Mutations in an Antibody Fv Against an Actinomycete ATP-Binding Protein

The target was an ATP-binding protein from Actinomycetes, possibly a single domain of it: MEIRIGITNTGRELSFETDEAAADVKKSVASALDSGATHVTFTDNKGNAFIVPTTGLAYVEIGTEESRRVGFVA

The starting Fv, numbered sequentially along each chain: VH: EVQLVESGGGLVQPGGSLKLSCAASGFTFSSDTINWVRQAPGKGLEWVARIYSEAISYDTYYADSVKDRFTISRDDSKNTAYLQMNNLKTEDTAVYYCARLFPQSGKKKTYWGQGTLVTVSS VL: QTVVTQEPSLTVSPGGTVTLTCGSSTGAVTGGNYPNWVQQKPGQAPRGLIGSTNSRLSGTPARFSGSLLGGKAALTLSGVQPEDEAEYYCLLAHSSYIVFGGGTKLTVL

Co-folded model of the target and the binder:
């Protein structure tokens, strides 16, 4: 499943493949937001970690969605 | 200065509809989760609905008491959240607050509006 | 249906110490429920005091502290002041659903 992460104020997008379910990825982000965590971590299917500040998340696009975001977001 | 300002309250008959607005200023609205909380006269606080930010596709959650009758939405370009209330009942009579209930990362603050009164009465 | 339970009312003398509790019908309250405490004075909008179990929000006096105690969330006021007379609500998250407690009316006598 492909995950795309939009980063605020830069127009950058991170993309990677994950074996996690879409619901679990959303739950991880929701938990970070509700706890006031400063960062959320995503792991691809190769074991690479992507550590993203919660204040830098513009969007998280999960491959089952029909719409996707590309380009500048802030 | 952070502000949340609710509007759209008023008197409506049972079975009627009303749309509330929550206008936000003084912070980055598009990164925040917005909640509606209501308080019936002389009663406690009751959570109604929440909408997450675009970070998780604007996911929404509703209290059982309003599910299928109320719809929360947001327009980040206008820094505004909405609560569409359909099939209103007398037990929906309350002051409706919009709120950021949980502190944002790096900021130890939550915010509440001053509320808008909805009265559902024949 | 999840019910969050608080003491309906408590009384404390000025300078005294009181602990308010917040229990859930689903079981023990943990940090994963993100307990928050909210104060409301008559005729005013609610105001946040404590987030994420024990984190004092900006402007919350140091006499307020949050904890987990005996499977419940707890709000402890040490050295209570007359202006602390108010209604206090806890709220808990259960899988992104929010439940408020019934509120505790704190009287300072």
């Amino acid at each position: 499943m492909e995950i795309r992460i939009g980063i605020t104020n830069t127009g950058r997008e991170l993309s990677f493949e994950t074996d996690e379910a879409a619901a679990d990825v959303k739950k991880s982000v929701a938990s970070a937001l509700d706890s006031g965590a400063t960062h959320v971590t995503f792991t691809d299917n190769k074991g690479n970690a992507f550590i993203v500040p919660t204040t830098g998340l513009a969007y998280v696009e999960i491959g089952t969605e029909e719409s996707r975001r590309v380009g500048f977001v802030a | 200065e952070v502000q949340l300002v609710e509007s759209g309250g008023g008197l409506v008959q049972p079975g009627g509809s009303l749309k509330l607005s929550c206008a936000a200023s003084g912070f980055t609205f598009s990164s925040d989760t917005i909640n509606w909380v209501r308080q019936a006269p002389g009663k406690g606080l009751e959570w109604v609905a929440r909408i997450y930010s675009e970070a998780i596709s604007y996911d929404t959650y509703y209290a059982d008491s309003v599910k299928d009758r109320f719809t929360i939405s947001r327009d980040d370009s206008k820094n505004t959240a909405y609560l569409q209330m359909n099939n209103l009942k007398t037990e929906d009579t309350a002051v409706y607050y919009c709120a950021r209930l949980f502190p944002q990362s790096g900021k130890k603050k939550t915010y509440w509006g001053q509320g808008t009164l909805v009265t559902v009465s024949s | 249906q999840t019910v969050v339970t608080q003491e309906p009312s408590l009384t404390v003398s000025p300078g005294g110490t009181v602990t308010l509790t917040c229990g859930s019908s689903t079981g023990a309250v943990t940090g994963g429920n993100y307990p928050n405490w909210v104060q409301q004075k008559p005729g005013q909008a609610p105001r946040g005091l404590i987030g994420s179990t024990n984190s004092r929000l900006s402007g919350t006096p140091a006499r307020f502290s949050g904890s987990l105690l005996g499977g419940k969330a707890a709000l402890t006021l040490s050295g209570v002041q007359p202006e602390d007379e108010a209604e206090y609500y806890c709220l808990l998250a259960h899988s992104s659903y929010i439940v408020f407690g019934g509120g505790t009316k704190l009287t300072v006598l």

All structures and binding outcomes described here were predicted computationally rather than measured.

The first step changed heavy-chain aspartate 59 to tyrosine, in CDR-H2. The aspartate formed a salt bridge with target Lys26. Predicted affinity fell, and the starting design was retained. The variant could not be placed reliably on the target, probably because a neutral ring could not replace the charge pair.

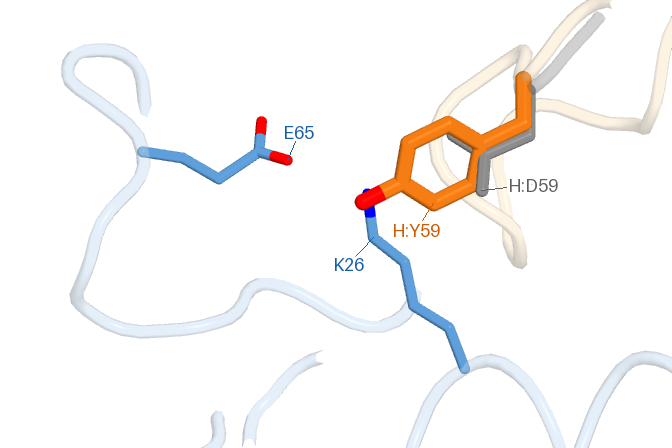
Heavy-chain aspartate 59 (gray) to tyrosine (orange), overlaid on the earlier pose, with target Lys26 and Glu65 (blue). In every panel, a dashed line is a polar contact in that particular model; a bond that most other predictions lack is treated as absent in the text.

The second step changed light-chain tyrosine 34 to histidine, in CDR-L1. The tyrosine lay against Ser31, Asp34 and Ser35 of a target helix. Predicted binding was stronger, and this became the best design so far. Histidine kept those contacts and added a hydrogen bond to target Ser31, suggesting that its smaller, nitrogen-bearing ring suited this polar patch.

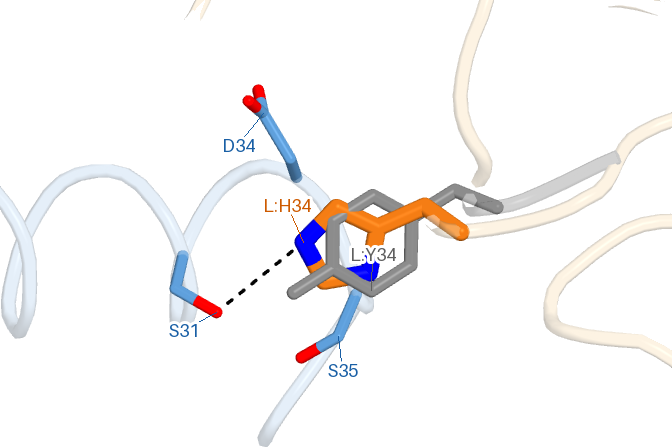
Light-chain tyrosine 34 to histidine, with target Ser31, Asp34 and Ser35.

Next came heavy-chain serine 105 to lysine, in CDR-H3. The serine made hydrogen bonds to target Thr54 and the backbone of target Ala37. Predicted affinity was far lower than for the best design so far, so serine stayed. No dependable binding arrangement emerged. A long, charged side chain probably could not fit where the short serine reached its partners.

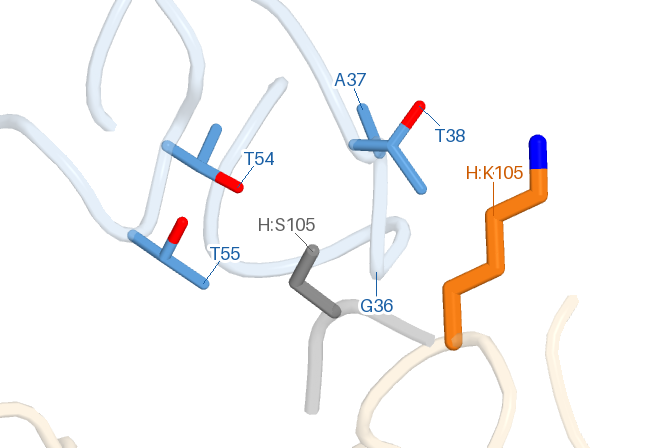
Heavy-chain serine 105 to lysine, overlaid on the earlier pose, with target Ala37, Thr38 and Thr54.

The same hydrogen-bonding position was then mutated from serine 105 to leucine. The modelled interaction got much weaker, and the mutation was dropped. The placement of the Fv was again uncertain. Since leucine is neutral, the two results pointed to added bulk or the missing hydroxyl more than to charge.

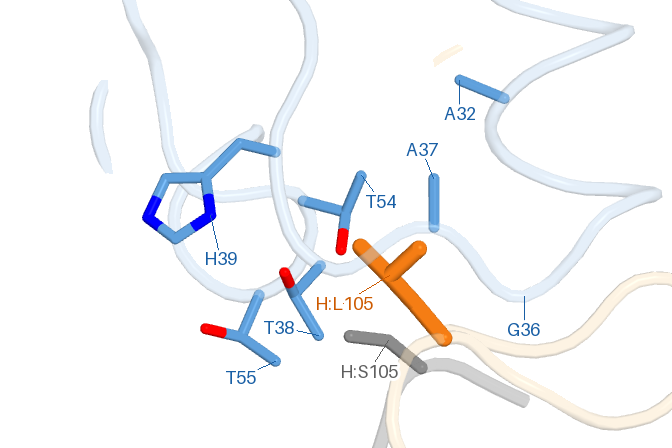
Heavy-chain serine 105 to leucine, overlaid on the earlier pose, with target Gly36, Ala37 and Thr54.

The fifth step changed heavy-chain phenylalanine 102 to tyrosine, in CDR-H3, where the ring rested against target Asp34. Predicted affinity fell sharply, and phenylalanine was kept. There was no trustworthy structure to explain why. Tyrosine adds only a hydroxyl, which may have lacked either room or a hydrogen-bonding partner.

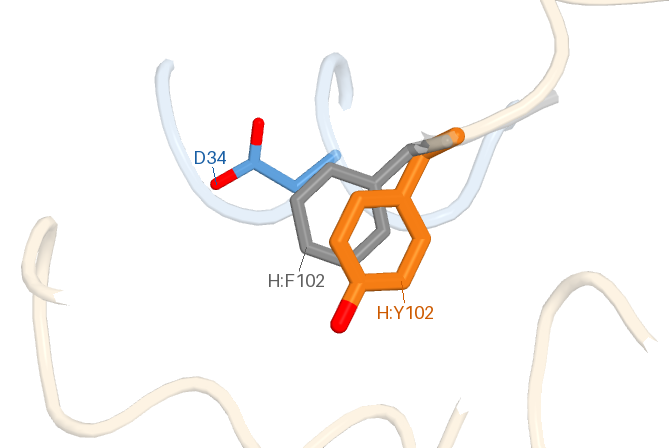
Heavy-chain phenylalanine 102 to tyrosine, overlaid on the earlier pose, with target Asp34.

In CDR-H2, the following step changed heavy-chain glutamate 54 to arginine. In the best design so far, the glutamate only grazed Ala58 and Tyr59 on a target strand. The variant was superior by the score and was carried forward. Arginine settled against target Tyr59, plausibly because its flat, positively charged end suits an aromatic ring better than a carboxylate does.

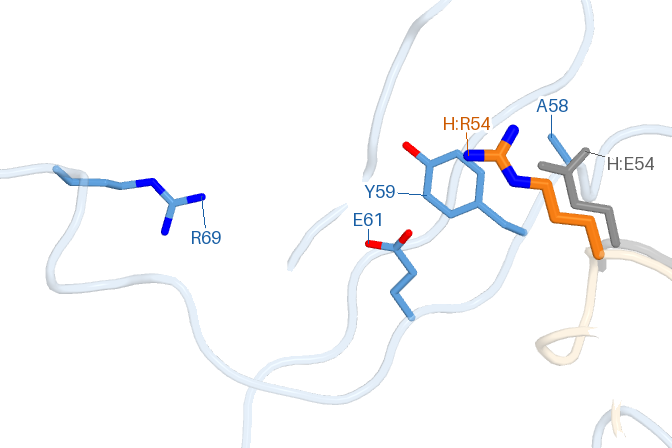
Heavy-chain glutamate 54 to arginine, with target Ala58, Tyr59 and Glu61.

The seventh step changed heavy-chain proline 103 to tyrosine, in CDR-H3. The proline made only faint contact with target Leu33 and Gly36. Predicted affinity rose, and the tyrosine was adopted. Its ring lay against Gly36 in the target loop following the helix. Glycine leaves its backbone accessible, which likely gave the broad ring a surface to cover.

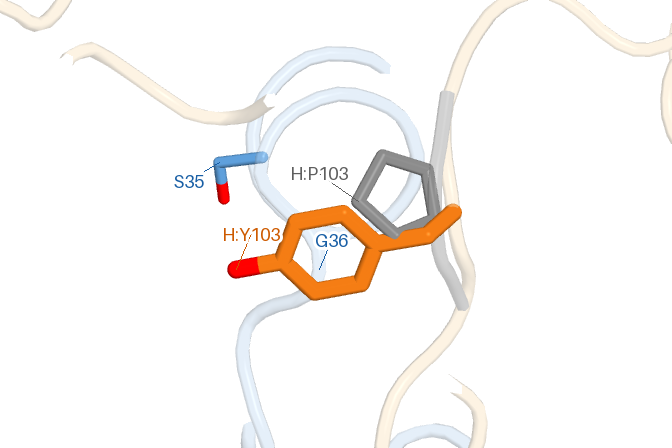
Heavy-chain proline 103 to tyrosine, with target Ser35 and Gly36.

The next mutation was heavy-chain isoleucine 56 to glutamate, in CDR-H2. The isoleucine sat against Val29 and Ala30 of the target helix. Predicted binding was much weaker, so isoleucine remained. No convincing complex was obtained, presumably because a carboxylate is costly to bury against nonpolar side chains.

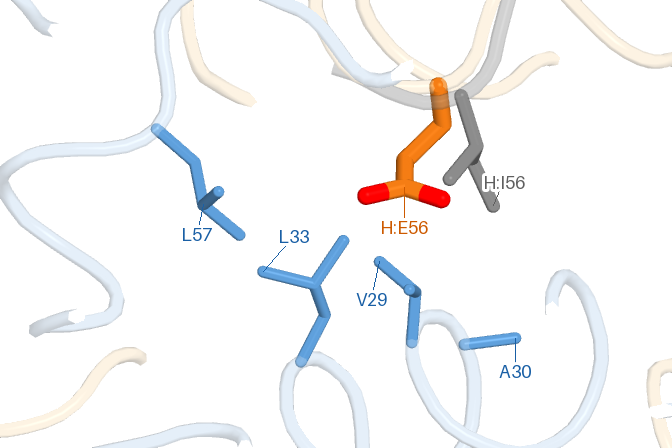
Heavy-chain isoleucine 56 to glutamate, overlaid on the earlier pose, with target Val29, Ala30, Leu33 and Leu57.

The ninth step returned to the salt-bridge partner of target Lys26, changing heavy-chain aspartate 59 to glycine. This variant was far inferior by the score and was set aside. Its position on the target was unresolved. Glycine and tyrosine both removed the negative charge, the likely shared cause, and glycine may also have loosened the loop.

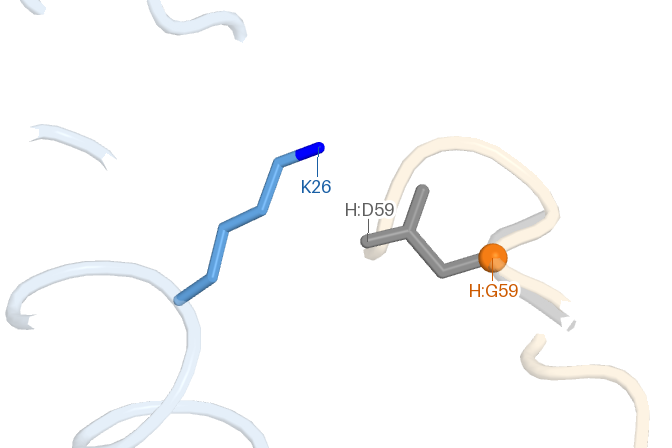
Heavy-chain aspartate 59 to glycine, overlaid on the earlier pose, with target Lys26.

Heavy-chain serine 57 to leucine followed, at a CDR-H2 position that just brushed target Val60. Predicted affinity was essentially unchanged, and the best design so far kept its serine. Leucine did make contact with target Glu61, but a hydrocarbon against a charged residue probably offered little net benefit.

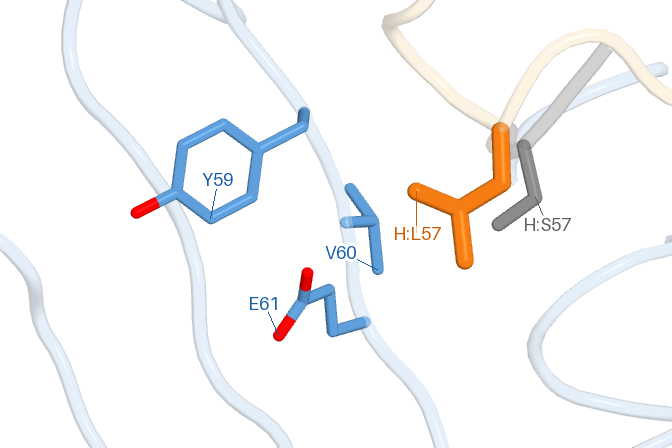
Heavy-chain serine 57 to leucine, with target Tyr59, Val60 and Glu61.

The eleventh step changed heavy-chain tyrosine 52 to asparagine, also in CDR-H2. The tyrosine lay across target Ala30 and Asp34 and hydrogen-bonded to the latter. Predicted affinity fell steeply, and the mutation was discarded. The new contacts could not be assigned with confidence. Asparagine can form hydrogen bonds, but it was probably too small to cover the helix as the ring had.

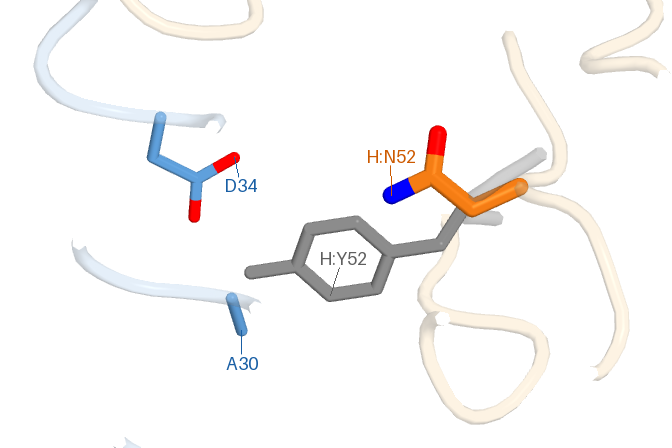
Heavy-chain tyrosine 52 to asparagine, with target Ala30 and Asp34.

The same contacts with target Ala30 and Asp34 were at stake in heavy-chain tyrosine 52 to lysine. The modelled interaction got far weaker, leaving tyrosine in place. Although lysine could in principle pair with the aspartate, no well-defined complex resulted. Both replacements suggested that this position needed the shape of the ring as well as a hydrogen-bond donor.

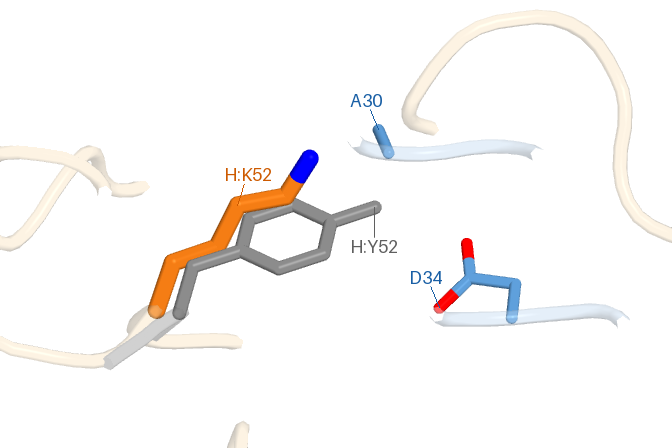
Heavy-chain tyrosine 52 to lysine, overlaid on the earlier pose, with target Ala30 and Asp34.

The thirteenth step changed heavy-chain tyrosine 103 to leucine, replacing the ring that covered target Gly36. Predicted affinity was lower, and tyrosine was retained. Leucine only skimmed the target from Leu33 through Gly36. Like the earlier proline, it apparently lacked the flat face that suited this stretch of backbone.

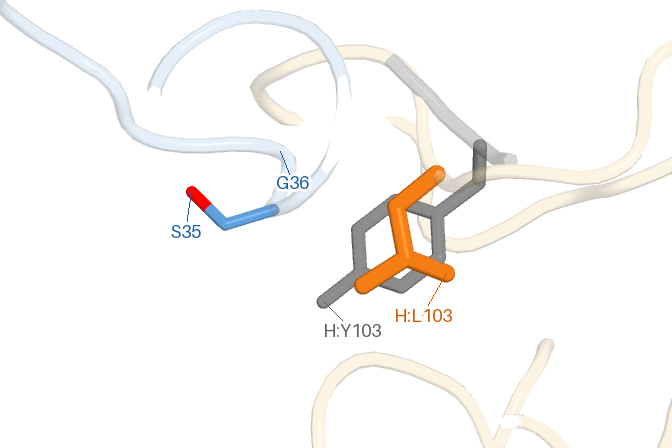
Heavy-chain tyrosine 103 to leucine, with target Ser35 and Gly36.

Then came heavy-chain arginine 50 to glycine, in CDR-H2. The arginine formed a salt bridge with target Asp34. By the score the variant was greatly inferior, and it was not carried forward. It had no reliable binding geometry, most likely because Asp34 lost its countercharge while surrounded by the antibody's aromatic rings.

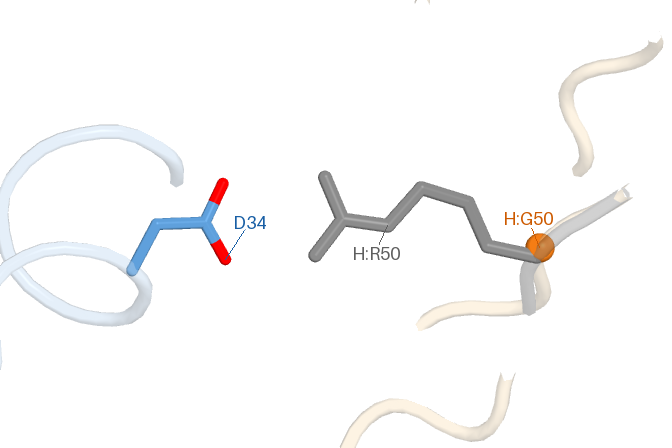
Heavy-chain arginine 50 to glycine, overlaid on the earlier pose, with target Asp34.

In CDR-L2, the next step changed light-chain serine 52 to tyrosine. The serine hydrogen-bonded to the backbone of target Ser35. Predicted binding was far weaker, so serine stayed. The arrangement of the complex became uncertain. Tyrosine carries its hydroxyl much farther out, so it probably lost the bond and crowded the end of the helix.

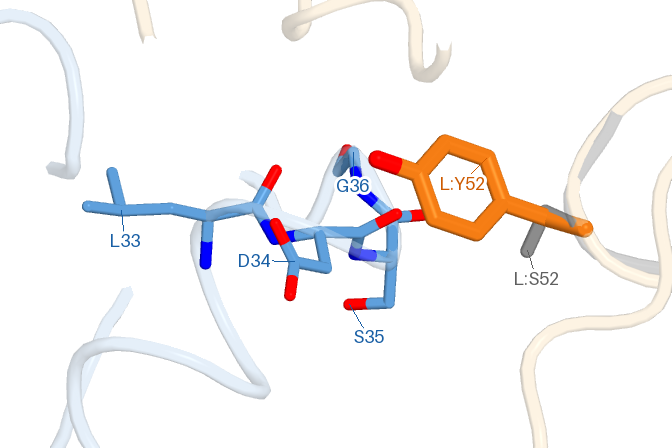
Light-chain serine 52 to tyrosine, overlaid on the earlier pose, with target Asp34, Ser35 and Gly36.

The sixteenth step changed heavy-chain alanine 55 to isoleucine, in CDR-H2. The alanine's backbone hydrogen-bonded to that of target Val60. The modelled interaction got stronger, and the mutation was kept. Isoleucine preserved the backbone bond and reached target Leu33 and Leu57, probably filling a hydrophobic space that alanine had left open.

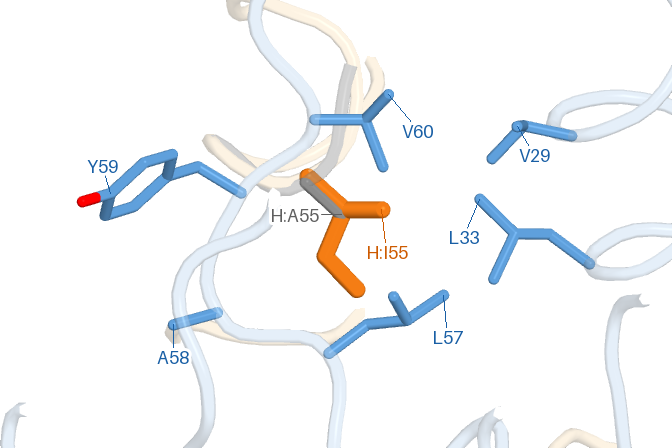
Heavy-chain alanine 55 to isoleucine, with target Leu33, Leu57 and Val60.

The best design overall combined light-chain His34 with heavy-chain Arg54, Ile55 and Tyr103. Its predicted affinity was far higher than that of the starting design, and its interface was modelled with confidence.

Its sequence was: VH: EVQLVESGGGLVQPGGSLKLSCAASGFTFSSDTINWVRQAPGKGLEWVARIYSRIISYDTYYADSVKDRFTISRDDSKNTAYLQMNNLKTEDTAVYYCARLFYQSGKKKTYWGQGTLVTVSS VL: QTVVTQEPSLTVSPGGTVTLTCGSSTGAVTGGNHPNWVQQKPGQAPRGLIGSTNSRLSGTPARFSGSLLGGKAALTLSGVQPEDEAEYYCLLAHSSYIVFGGGTKLTVL

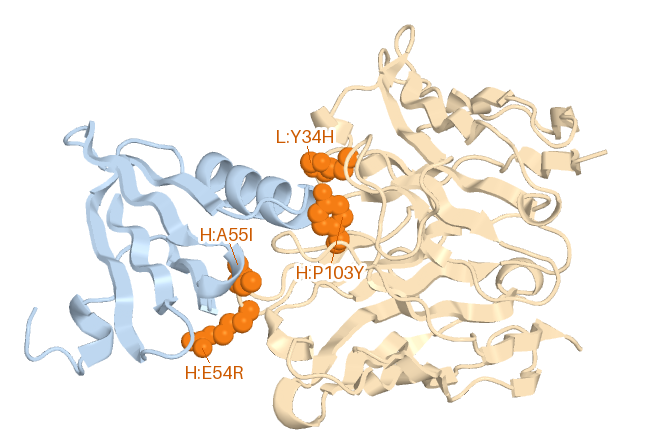
The whole final complex, with the target pale blue, the Fv pale orange and the side chains that differ from the start as orange spheres.

Taken together, the predictions favored a binder that surrounded target Asp34, with heavy-chain Arg50 supplying a countercharge, Tyr52 a ring and a hydrogen bond, and Phe102 a plain aromatic face. Along the same helix, they favored an acid at heavy-chain position 59 opposite target Lys26, and histidine at light-chain position 34 beside target Ser31. The nonpolar patch of target Val29, Ala30, Leu33 and Leu57 was best served by branched hydrophobic residues at heavy-chain positions 55 and 56, with the backbone of 55 bonded to target Val60. Heavy-chain Arg54 suited target Tyr59, and a flat ring at heavy-chain position 103 suited target Gly36. Small hydrogen-bonding residues were preferred at heavy-chain position 105 and light-chain position 52.

The predictions argued against enlarging either of those serines, removing either salt bridge, replacing the ring of heavy-chain Tyr52, adding a hydroxyl to heavy-chain Phe102, or placing an acid against the nonpolar patch.